# Design review: an antibody Fv against a Vibrionaceae DNA specificity domain

The binder covers a surface of short helices, strands and loops that includes a lysine- and arginine-rich stretch near the target's N-terminus. The target is a type I restriction-modification DNA specificity domain-containing protein from Vibrionaceae, possibly just one domain of it.

Target sequence: MKAIEKKLKRIVTRYVPYNFRSRIEVSATGVRVIQPKDIKDEQIQWESVITTELSSKKEPEYLQDGDLLILSRGLKQQVFVYESDKSNQKTICSNMYHHYRVSNAEVNPHYLAFVLSHHGRIKNQIEVGAKASIGVKVYSRETIEDLIIPIPAKKEQDTIVALHDNIKQQQQHYQELMDSNQAMLSSIASQLTK

Starting Fv: VH: QVQLQESGPGLVEPSGTLSLTCAVSGGAINDNYFYTWVRQTPGTGLEWIGEIDYDEDTYYNPSLKSRVTISVDKSKNQFSLKLSSVIAADTAAYYCARVVRGPLLIDYWGQGTLVTVSS VL: DIQMTQSPSSLSASVGDRVSITCRASQNINGWLNWYQQKPGKAPKLLINAASYLASGVPSRVSGSGSGTDFTLTISSLQSEDFATYYCQQPYLDHPTFGQGTKVEIK

A model of the two together, with the target as the first chain:
């Protein structure tokens, strides 16, 4: 594949996450806040996402479909693309993320997430650029934005994303079968104790 | 509304240095843009000269690289162009411009300023 | 350098005419092509990003198409404000380069 390469900073715009000065407190009203605990297998676990009230009068930048979120510090790198649930509730990410937005039709944000998560050279650049801090690694804005990303034609990007989605669905179906088999074994065993 | 305005001498002697400043108003120089110079002649049309970002990283047209310096002064909200060792072929209308990172398009151009290299 | 070749260099047309301007890149630039309009004495103005996506405020009679090396700007029904010079520009390979321009004149 002969794809031209570009620094990530050339193909995405950056938004500064809302700065929480203390622990994020659950509230019945306000905005949803996506935190690292809410992401599993590159997908938002909406049931764990909390709502909180913001103390600043300054309006934050709310997440939009297709926004790319990259963990700024942690035990290992995390990348996902924001896709709203059907509620349309205002949502932000915590300041644990670098928040980027794709504003060009020639770039698929899911392709970028795929490359950042699965491309061996790029994953290595991220990890080599990471700085150790107390118990965690720090993935700086500079390290992330200087990453050299292959940008093939949009159609090729979309094909790769579709393949990745198919593989994820197949993995999920296998897991469901495994869970069903375990439930059957448990049911059989339970019949022994009536 | 963001506006860009070029300023500087309109006449430069051969072998001298062309020096222009672009004042940005209606918005701050920030890290979501690249700040760019483009020149225009009837003979060469539009020609990209180079750019500078908020972190002062530069990128220059290879054909001009040995003679070009672009700099930014964030405190004055300005960026500048210096082109050394000028020749008659450097006579052009010079535009400053702002490139949106992401789509890589110019969203605002200056009005342009004519610089003549007199023989 | 990536050469961007526009055709024709100039054309004469009347209000209401359909016009097409082509832009050919010397190498594959996928869909990374911008179109700018420039009127005399004024700076260029963005019309199209990514080959076919109209900038804000650009009338729907303006459209763009193409991918790879061959691109077209079309104005379906010329209006008096459309008489100008049009430039294609690639921001994708190496440093940005522009086409030489196409002047659209009143017949």
């Amino acid at each position: 594949m002969k794809a031209i390469e570009k620094k990530l900073k050339r193909i995405v715009t950056r938004y500064v996450p809302y700065n929480f000065r203390s622990r994020i407190e659950v509230s019945a009203t306000g905005v949803r806040v996506i935190q690292p605990k809410d992401i599993k297998d590159e997908q938002i676990q909406w049931e764990s996402v909390i709502t909180t009230e913001l103390s600043s009068k300054k309006e934050p930048e709310y997440l939009q479909d297709g926004d790319l979120l990259i963990l700024s510090r942690g035990l290992k790198q995390q990348v996902f693309v924001y896709e709203s649930d059907k509620s349309n509730q205002k949502t932000i990410c915590s300041n644990m993320y670098h928040h980027y937005r794709v504003s060009n039709a020639e770039v698929n944000p899911h392709y970028l997430a795929f490359v950042l998560s699965h491309h061996g050279r790029i994953k290595n650049q991220i990890e080599v650029g990471a700085k150790a801090s107390i118990g965690v690694k720090v993935y700086s804005r500079e390290t992330i934005e200087d990453l050299i990303i292959p940008i093939p034609a949009k159609k090729e990007q979309d094909t790769i994303v579709a393949l990745h989605d198919n593989i994820k669905q197949q993995q999920q179906h296998y897991q469901e079968l495994m869970d069903s088999n375990q439930a059957m074994l448990s049911s059989i065993a339970s019949q022994l104790t009536k | 509304q963001v506006q860009l305005q070029e300023s500087g001498p309109g006449l430069v002697e051969p072998s001298g240095t062309l020096s222009l400043t672009c004042a940005v108003s209606g918005g701050a120089i920030n890290d979501n843009y690249f700040y760019t110079w483009v020149r225009q002649t009837p003979g060469t049309g539009l020609e990209w000269i180079g750019e500078i970002d908020y972190d002062e990283d530069t990128y220059y047209n290879p054909s001009l690289k040995s003679r070009v310096t672009i700099s930014v002064d964030k405190s004055k909200n300005q960026f500048s162009l210096k082109l050394s060792s000028v020749i008659a072929a450097d006579t052009a209308a010079y535009y400053c411009a702002r490139v949106v990172r992401g789509p890589l398009l110019i969203d605002y151009w200056g009005q342009g300023t004519l610089v003549t290299v007199s023989s | 350098d990536i050469q961007m070749t526009q055709s024709p260099s100039s054309l004469s047309a009347s209000v209401g005419d359909r016009v097409s301007i082509t832009c050919r890149a010397s190498q594959n630039i996928n869909g990374w092509l911008n179109w700018y309009q420039q009127k005399p004495g004024k700076a260029p103005k963005l019309l199209i990003n990514a080959a076919s996506y109209l900038a804000s405020g650009v009338p729907s009679r303006v459209s763009g198409s193409g991918s790879g090396t061959d691109f077209t700007l079309t104005i379906s029904s010329l209006q008096s404000e459309d008489f100008a010079t049009y430039y294609c520009q690639q921001p994708y390979l190496d440093h940005p380069t522009f086409g030489q321009g196409t002047k659209v004149e009143i017949k």

All structures and binding changes here come from computation, and none is measured. Numbering is sequential along each chain, with no antibody scheme applied.

At the start, heavy-chain acids face target K9, R10, R14 and R141, while CDR-H3 hydrogen-bonds to the target's backbone. The light chain lies against target I4, K6, the loop around N104 and the segment from I151 to A153. Each variant is built on the current lead, initially the starting Fv, and compared with it.

## Variant 1: heavy-chain F34D, D57W and G102F

With F34D, D57W and G102F, predicted affinity falls sharply. In the lead, heavy-chain F34 rests against target R10, D57 forms a salt bridge with target K9, and G102 hydrogen-bonds to R10 backbone to backbone. The variant has no reliable pose. Lost packing, lost charge or crowding at the glycine could each be responsible. The starting Fv remains the lead.

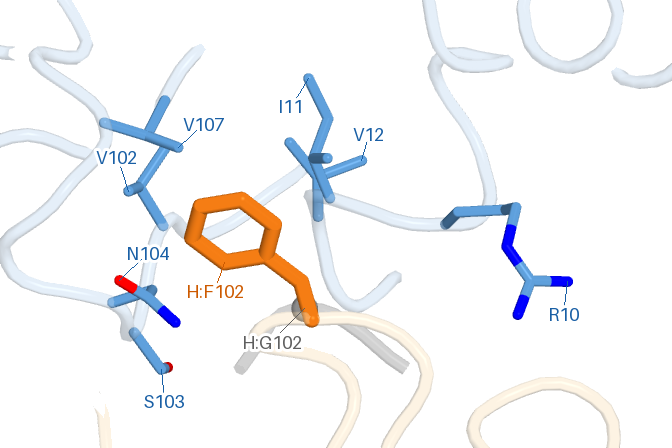
Heavy-chain G102F laid onto the earlier pose near target R10, I11 and N104, with the old side chain gray, the new one orange and target residues blue. The close-ups each come from a single predicted structure, whose polar contacts are dashed; some don't hold up in repeat predictions, and the text doesn't count them.

## Variant 2: light-chain Y92W and D94L

The check on Y92W and D94L shows predicted affinity going up. In CDR-L3, Y92 lies against target I4 and hydrogen-bonds to target K6 and the I151 backbone. Tryptophan gives up the I151 bond but keeps the backbone bond to K6 and spreads across I4, K6, I11 and I151. Light-chain D94 only grazes K6, and L94 finds no steady partner. Broader hydrophobic packing may help, though neither change is isolated. Both enter the current lead.

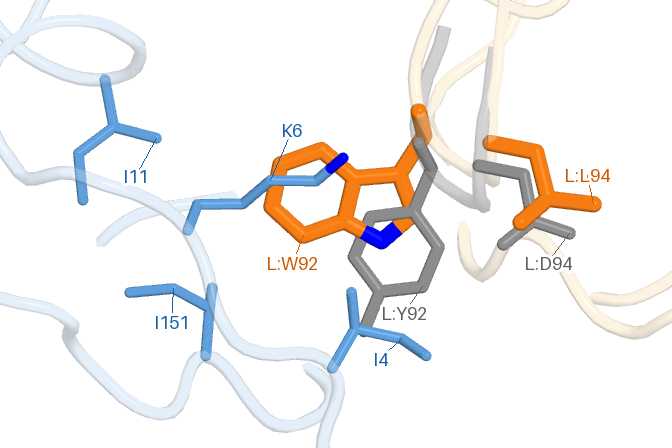
Light-chain Y92W and D94L with target I4, K6, I11 and I151.

## Variant 3: heavy-chain R101Q and P103D, light-chain W32H

Under R101Q, P103D and W32H, modelled binding is much worse. Heavy-chain R101 bonds to the backbone of target K9 and V12 and pairs with target E145, despite the like charge of R141 nearby. Heavy-chain P103 bonds through its backbone to target N104, and light-chain W32 covers target N104, E106 and V107. No dependable pose emerges, plausibly because glutamine lacks arginine's charge and histidine offers less surface than tryptophan. The changes are dropped.

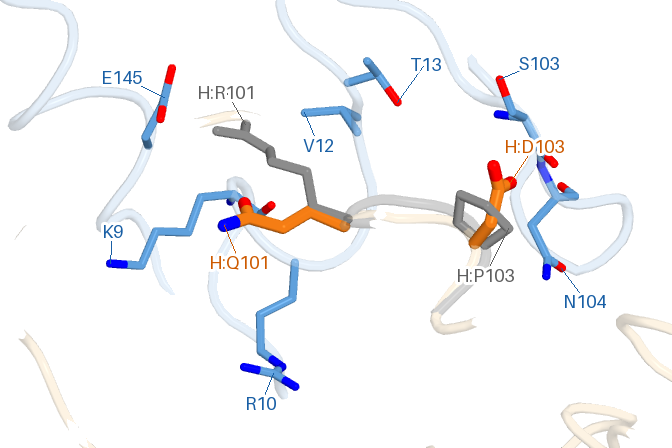
Heavy-chain R101Q and P103D laid onto the earlier pose beside target K9, V12, N104 and E145.

## Variant 4: light-chain G31I, A50M and L93F

G31I, A50M and L93F modify the light chain, and expected affinity drops steeply. Light-chain G31 makes a backbone hydrogen bond to target E106, A50 brushes target N104, and L93 leans on target I4. Every replacement is larger, so crowding is possible, but the pose is too uncertain to show where. The current lead stands.

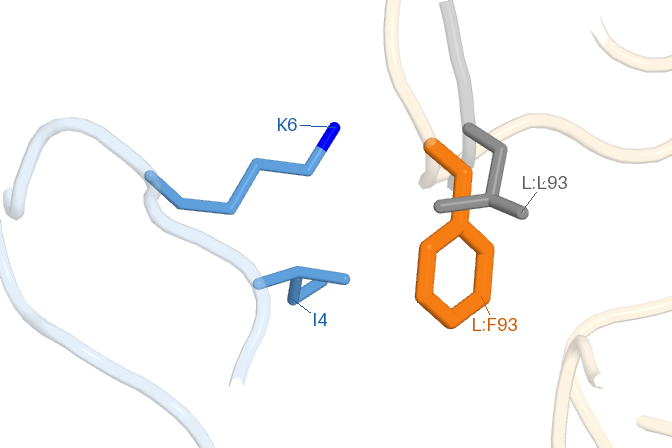
Light-chain L93F beside target I4 and K6.

## Variant 5: heavy-chain L104Q, light-chain W92Y

For L104Q with W92Y, the affinity prediction moves up. Heavy-chain Q104 retains leucine's packing against target R10 and adds a hydrogen bond to its backbone. Light-chain Y92 returns with a smaller footprint, touching target I4 and bonding to K6.

Neighbors adjust too. Heavy-chain G102 moves its backbone bond from target R10 to N104, and P103 trades its N104 bond for packing on target S103. Light-chain W32 reaches target K6, while L93 loosens from I4. Tryptophan's wider packing at position 92 thus appears dispensable. Both changes are carried forward.

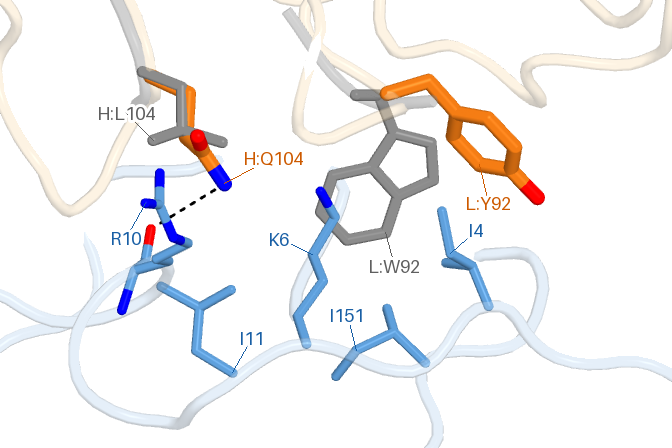
Light-chain W92Y and heavy-chain L104Q with target I4, K6, R10, I11 and I151.

## Variant 6: heavy-chain E51R, light-chain G31A

Under E51R and G31A, predicted binding is far weaker, and no trustworthy pose is found. Heavy-chain E51 forms a salt bridge with target R10, so arginine would replace attraction with repulsion. Light-chain G31 bonds to target E106, and even a methyl group might disturb that backbone geometry. Either could account for the loss, and neither is kept.

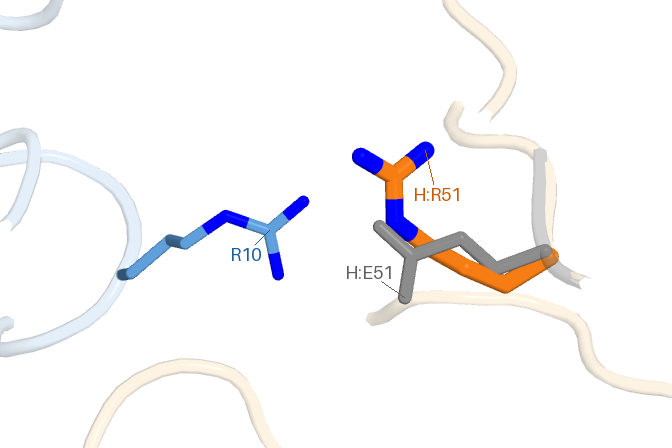
Heavy-chain E51R laid onto the earlier pose next to target R10.

## Variant 7: heavy-chain Q104L, light-chain Y53I and P91I

With Q104L, Y53I and P91I in place, computed affinity rises. Heavy-chain L104 still packs against target R10 and loses glutamine's backbone bond, but heavy-chain G102 regains its own bond to R10. Light-chain I53 covers target A105 as tyrosine does.

Light-chain P91 only skims target K6, whereas I91 makes a backbone hydrogen bond to it. Removing proline's ring may let CDR-L3 settle more favorably, although credit cannot be assigned within the group. This variant becomes the current lead.

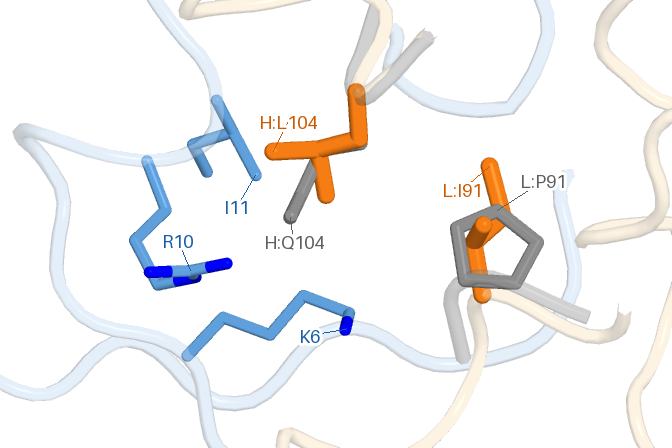
Heavy-chain Q104L and light-chain P91I with target K6, R10 and I11.

## Variant 8: heavy-chain E51D, light-chain G31F and Y92R

The predicted affinity reading for E51D, G31F and Y92R is sharply down. Heavy-chain D51 keeps the charge but may be too short to reach target R10. Light-chain F31 adds bulk where glycine bonds to target E106, and R92 replaces the ring on target I4 with a positive charge near K6. Without a credible pose, these remain inferences. The lead is unchanged.

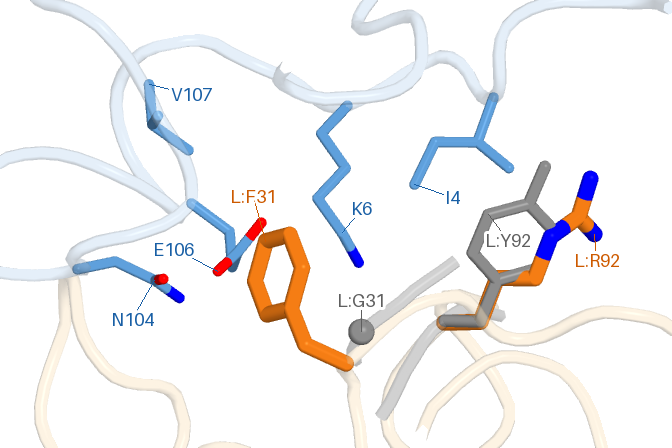
Light-chain Y92R and G31F near target I4, K6, N104, E106 and V107.

## Variant 9: heavy-chain D31E and P103D, light-chain N30D

Under D31E, P103D and N30D, modelled binding is essentially unaffected. Heavy-chain E31 keeps aspartate's salt bridge with target R14 but loses R141, which pairs with heavy-chain D55 instead. Heavy-chain D103 exchanges packing for hydrogen bonds to target S103 and the N104 backbone. Light-chain D30 touches target A153 as asparagine does.

The tolerance of P103D here points toward R101Q or W32H as the problem in variant 3. The current lead stays.

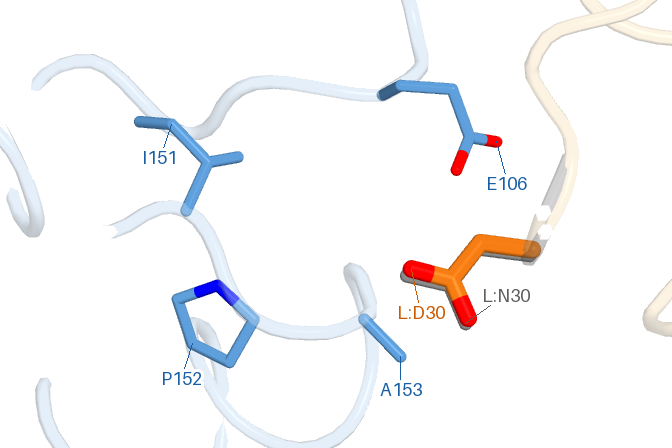
Light-chain N30D beside target E106, I151, P152 and A153.

## Variant 10: light-chain N30D and L94D

The binder takes N30D and L94D, and its expected affinity holds steady. Light-chain D30 again rests on target A153. Light-chain L94 packs against target R10 in the current lead, and aspartate keeps that contact while adding salt bridges to K6 and R10.

Heavy-chain D55 also pairs with target R141, but heavy-chain D57 approaches the like-charged target D146, and light-chain I91 loses its K6 bond. Gains and losses may cancel. Neither change is adopted.

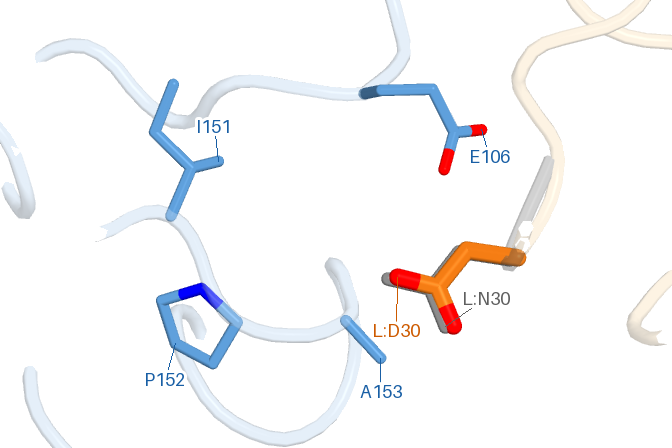
Light-chain N30D with target A153 and nearby E106, I151 and P152.

## Variant 11: heavy-chain E51L and P103S, light-chain Y92L

The check on E51L, P103S and Y92L puts predicted affinity far lower, with no convincing pose. Heavy-chain L51 cannot form a salt bridge with target R10. Serine at heavy-chain 103 may loosen the loop beside target S103, and light-chain L92 removes the aromatic face from target I4. The lost charge is a reasonable suspect, but it is not tested alone. The lead stands.

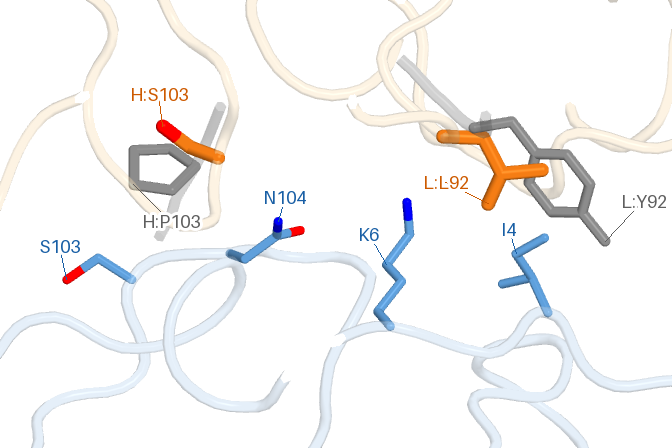
Heavy-chain P103S and light-chain Y92L laid onto the earlier pose near target I4, K6, S103 and N104.

## Variant 12: heavy-chain F34Y, E51M and D55R

Under F34Y, E51M and D55R, computed binding is much worse. Heavy-chain F34 and E51 both engage target R10, and the changes add a hydroxyl to one and strip the charge from the other. Heavy-chain D55 is only in slight contact with target R141, but arginine there could repel it. No reliable pose is available to separate these effects, and the changes are discarded.

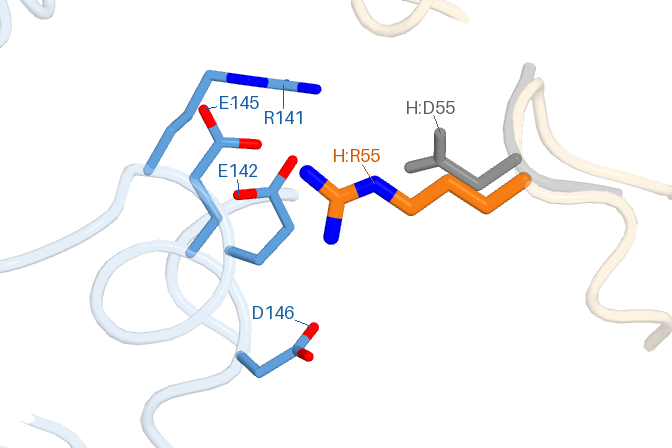
Heavy-chain D55R laid onto the earlier pose near target R141, E142, E145 and D146.

## Variant 13: light-chain I53L and I91L

I53L and I91L alter the binder, and its predicted affinity stays about level. Light-chain L53 still covers target A105, and L91 preserves the backbone bond to target K6. Heavy-chain D55 gains a salt bridge to target R141 without evident benefit. Exact side-chain branching seems to matter little at either changed position. The current lead is retained.

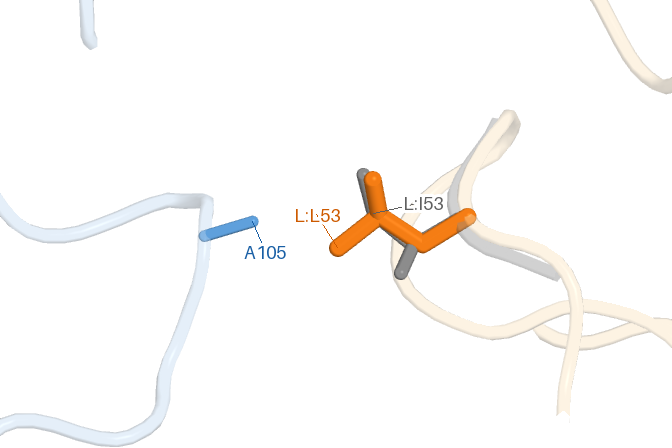
Light-chain I53L against target A105.

## Variant 14: heavy-chain N32D, light-chain W32E

For N32D with W32E, the affinity prediction is steeply down. Heavy-chain N32 touches target T13 and bonds to the R14 backbone, and aspartate cannot donate a side-chain hydrogen bond as asparagine can. Light-chain W32 spans target K6, N104, E106 and V107, so glutamate removes a broad ring and brings negative charge near E106. The pose is unresolved, leaving the blame uncertain. Neither change is kept.

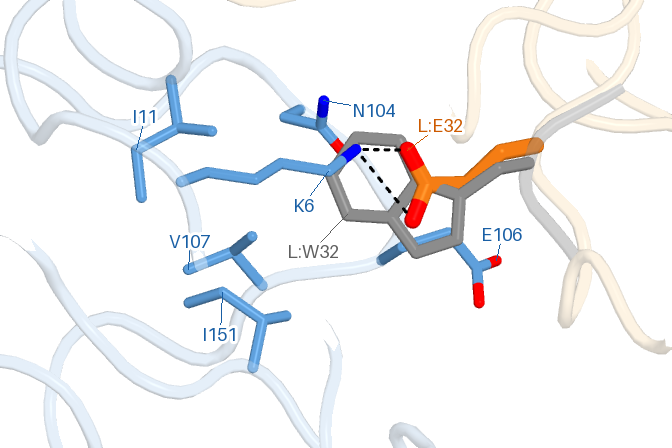
Light-chain W32E among target K6, I11, N104, E106, V107 and I151.

## Variant 15: heavy-chain Y59F, light-chain L93F

Under Y59F and L93F, predicted binding is about the same. Heavy-chain position 59 has no stable target contact with either ring. Light-chain F93 packs on target I4, which leucine now only brushes, while light-chain I91 loses its bond to target K6. Since L93F is tolerated here, G31I or A50M is the likelier cause of the loss in variant 4. The lead does not change.

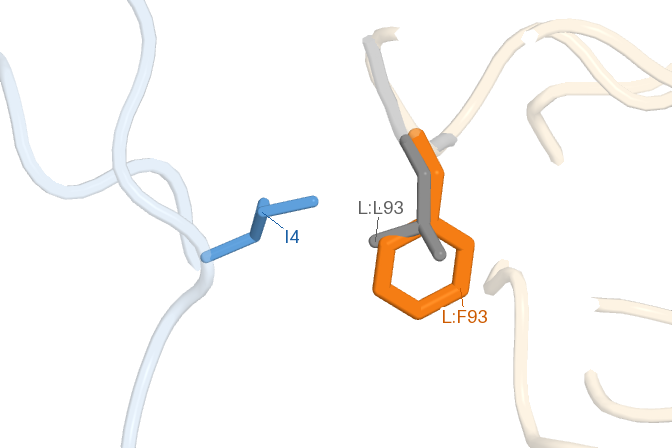
Light-chain L93F against target I4.

## Variant 16: heavy-chain D57K, light-chain L94R

With D57K and L94R, expected affinity falls sharply. Heavy-chain D57 pairs with target K9 and light-chain L94 packs on target R10, but neither replacement holds a steady contact. The pose shifts, parting heavy-chain D31 from target R14 and light-chain I53 from target A105. Repulsion from the basic patch is the likely explanation. The changes are dropped.

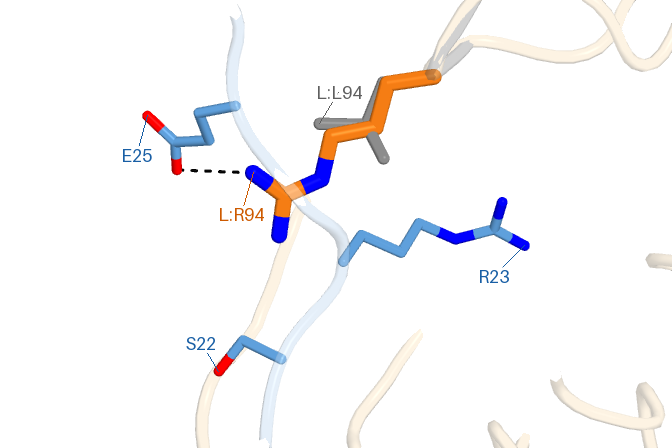
Light-chain L94R with the old binder laid onto the new pose, near target S22, R23 and E25.

## The resulting design

The best design is variant 7, with a confidently modelled interface and far better predicted binding than the start. Its net changes are light-chain Y53I, P91I and D94L, since heavy-chain L104 and light-chain Y92 both return to their original identities.

Final Fv: VH: QVQLQESGPGLVEPSGTLSLTCAVSGGAINDNYFYTWVRQTPGTGLEWIGEIDYDEDTYYNPSLKSRVTISVDKSKNQFSLKLSSVIAADTAAYYCARVVRGPLLIDYWGQGTLVTVSS VL: DIQMTQSPSSLSASVGDRVSITCRASQNINGWLNWYQQKPGKAPKLLINAASILASGVPSRVSGSGSGTDFTLTISSLQSEDFATYYCQQIYLLHPTFGQGTKVEIK

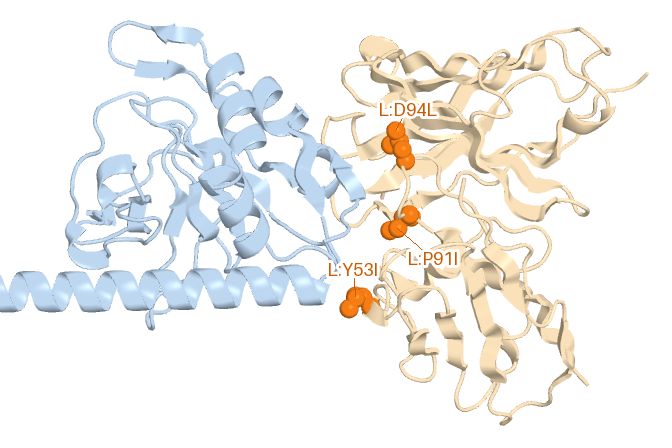
The whole final complex, with the target pale blue, the binder pale orange and side chains that differ from the start as orange spheres.

## What this target wants from a binder

The predictions favor an acidic heavy-chain face opposite the target's basic patch: E51 for R10, D53 and D57 for K9, and D31 for R14 and R141. Heavy-chain F34 and L104 pack against R10, while N32, R101 and G102 hydrogen-bond to the target backbone. R101 also supplies a positive charge for target E145.

On the light chain, they favor glycine at 31 beside target E106, tryptophan at 32 over the N104 loop, and an aromatic residue at 92 against I4. Isoleucine or leucine serves at 53, over target A105, and at 91, whose backbone meets K6. Light-chain 30, 93 and 94 and heavy-chain 103 tolerate the alternatives seen in the level variants, though extra salt bridges bring no clear predicted gain.

Avoid new positive charges facing target K6, K9, R10 or R141, and be wary of bulk at either interface glycine. Every variant replacing heavy-chain E51 or light-chain G31 or W32 has far weaker predicted binding. Each also carries other changes, so the case for keeping these residues rests on that recurring pattern and their modelled contacts.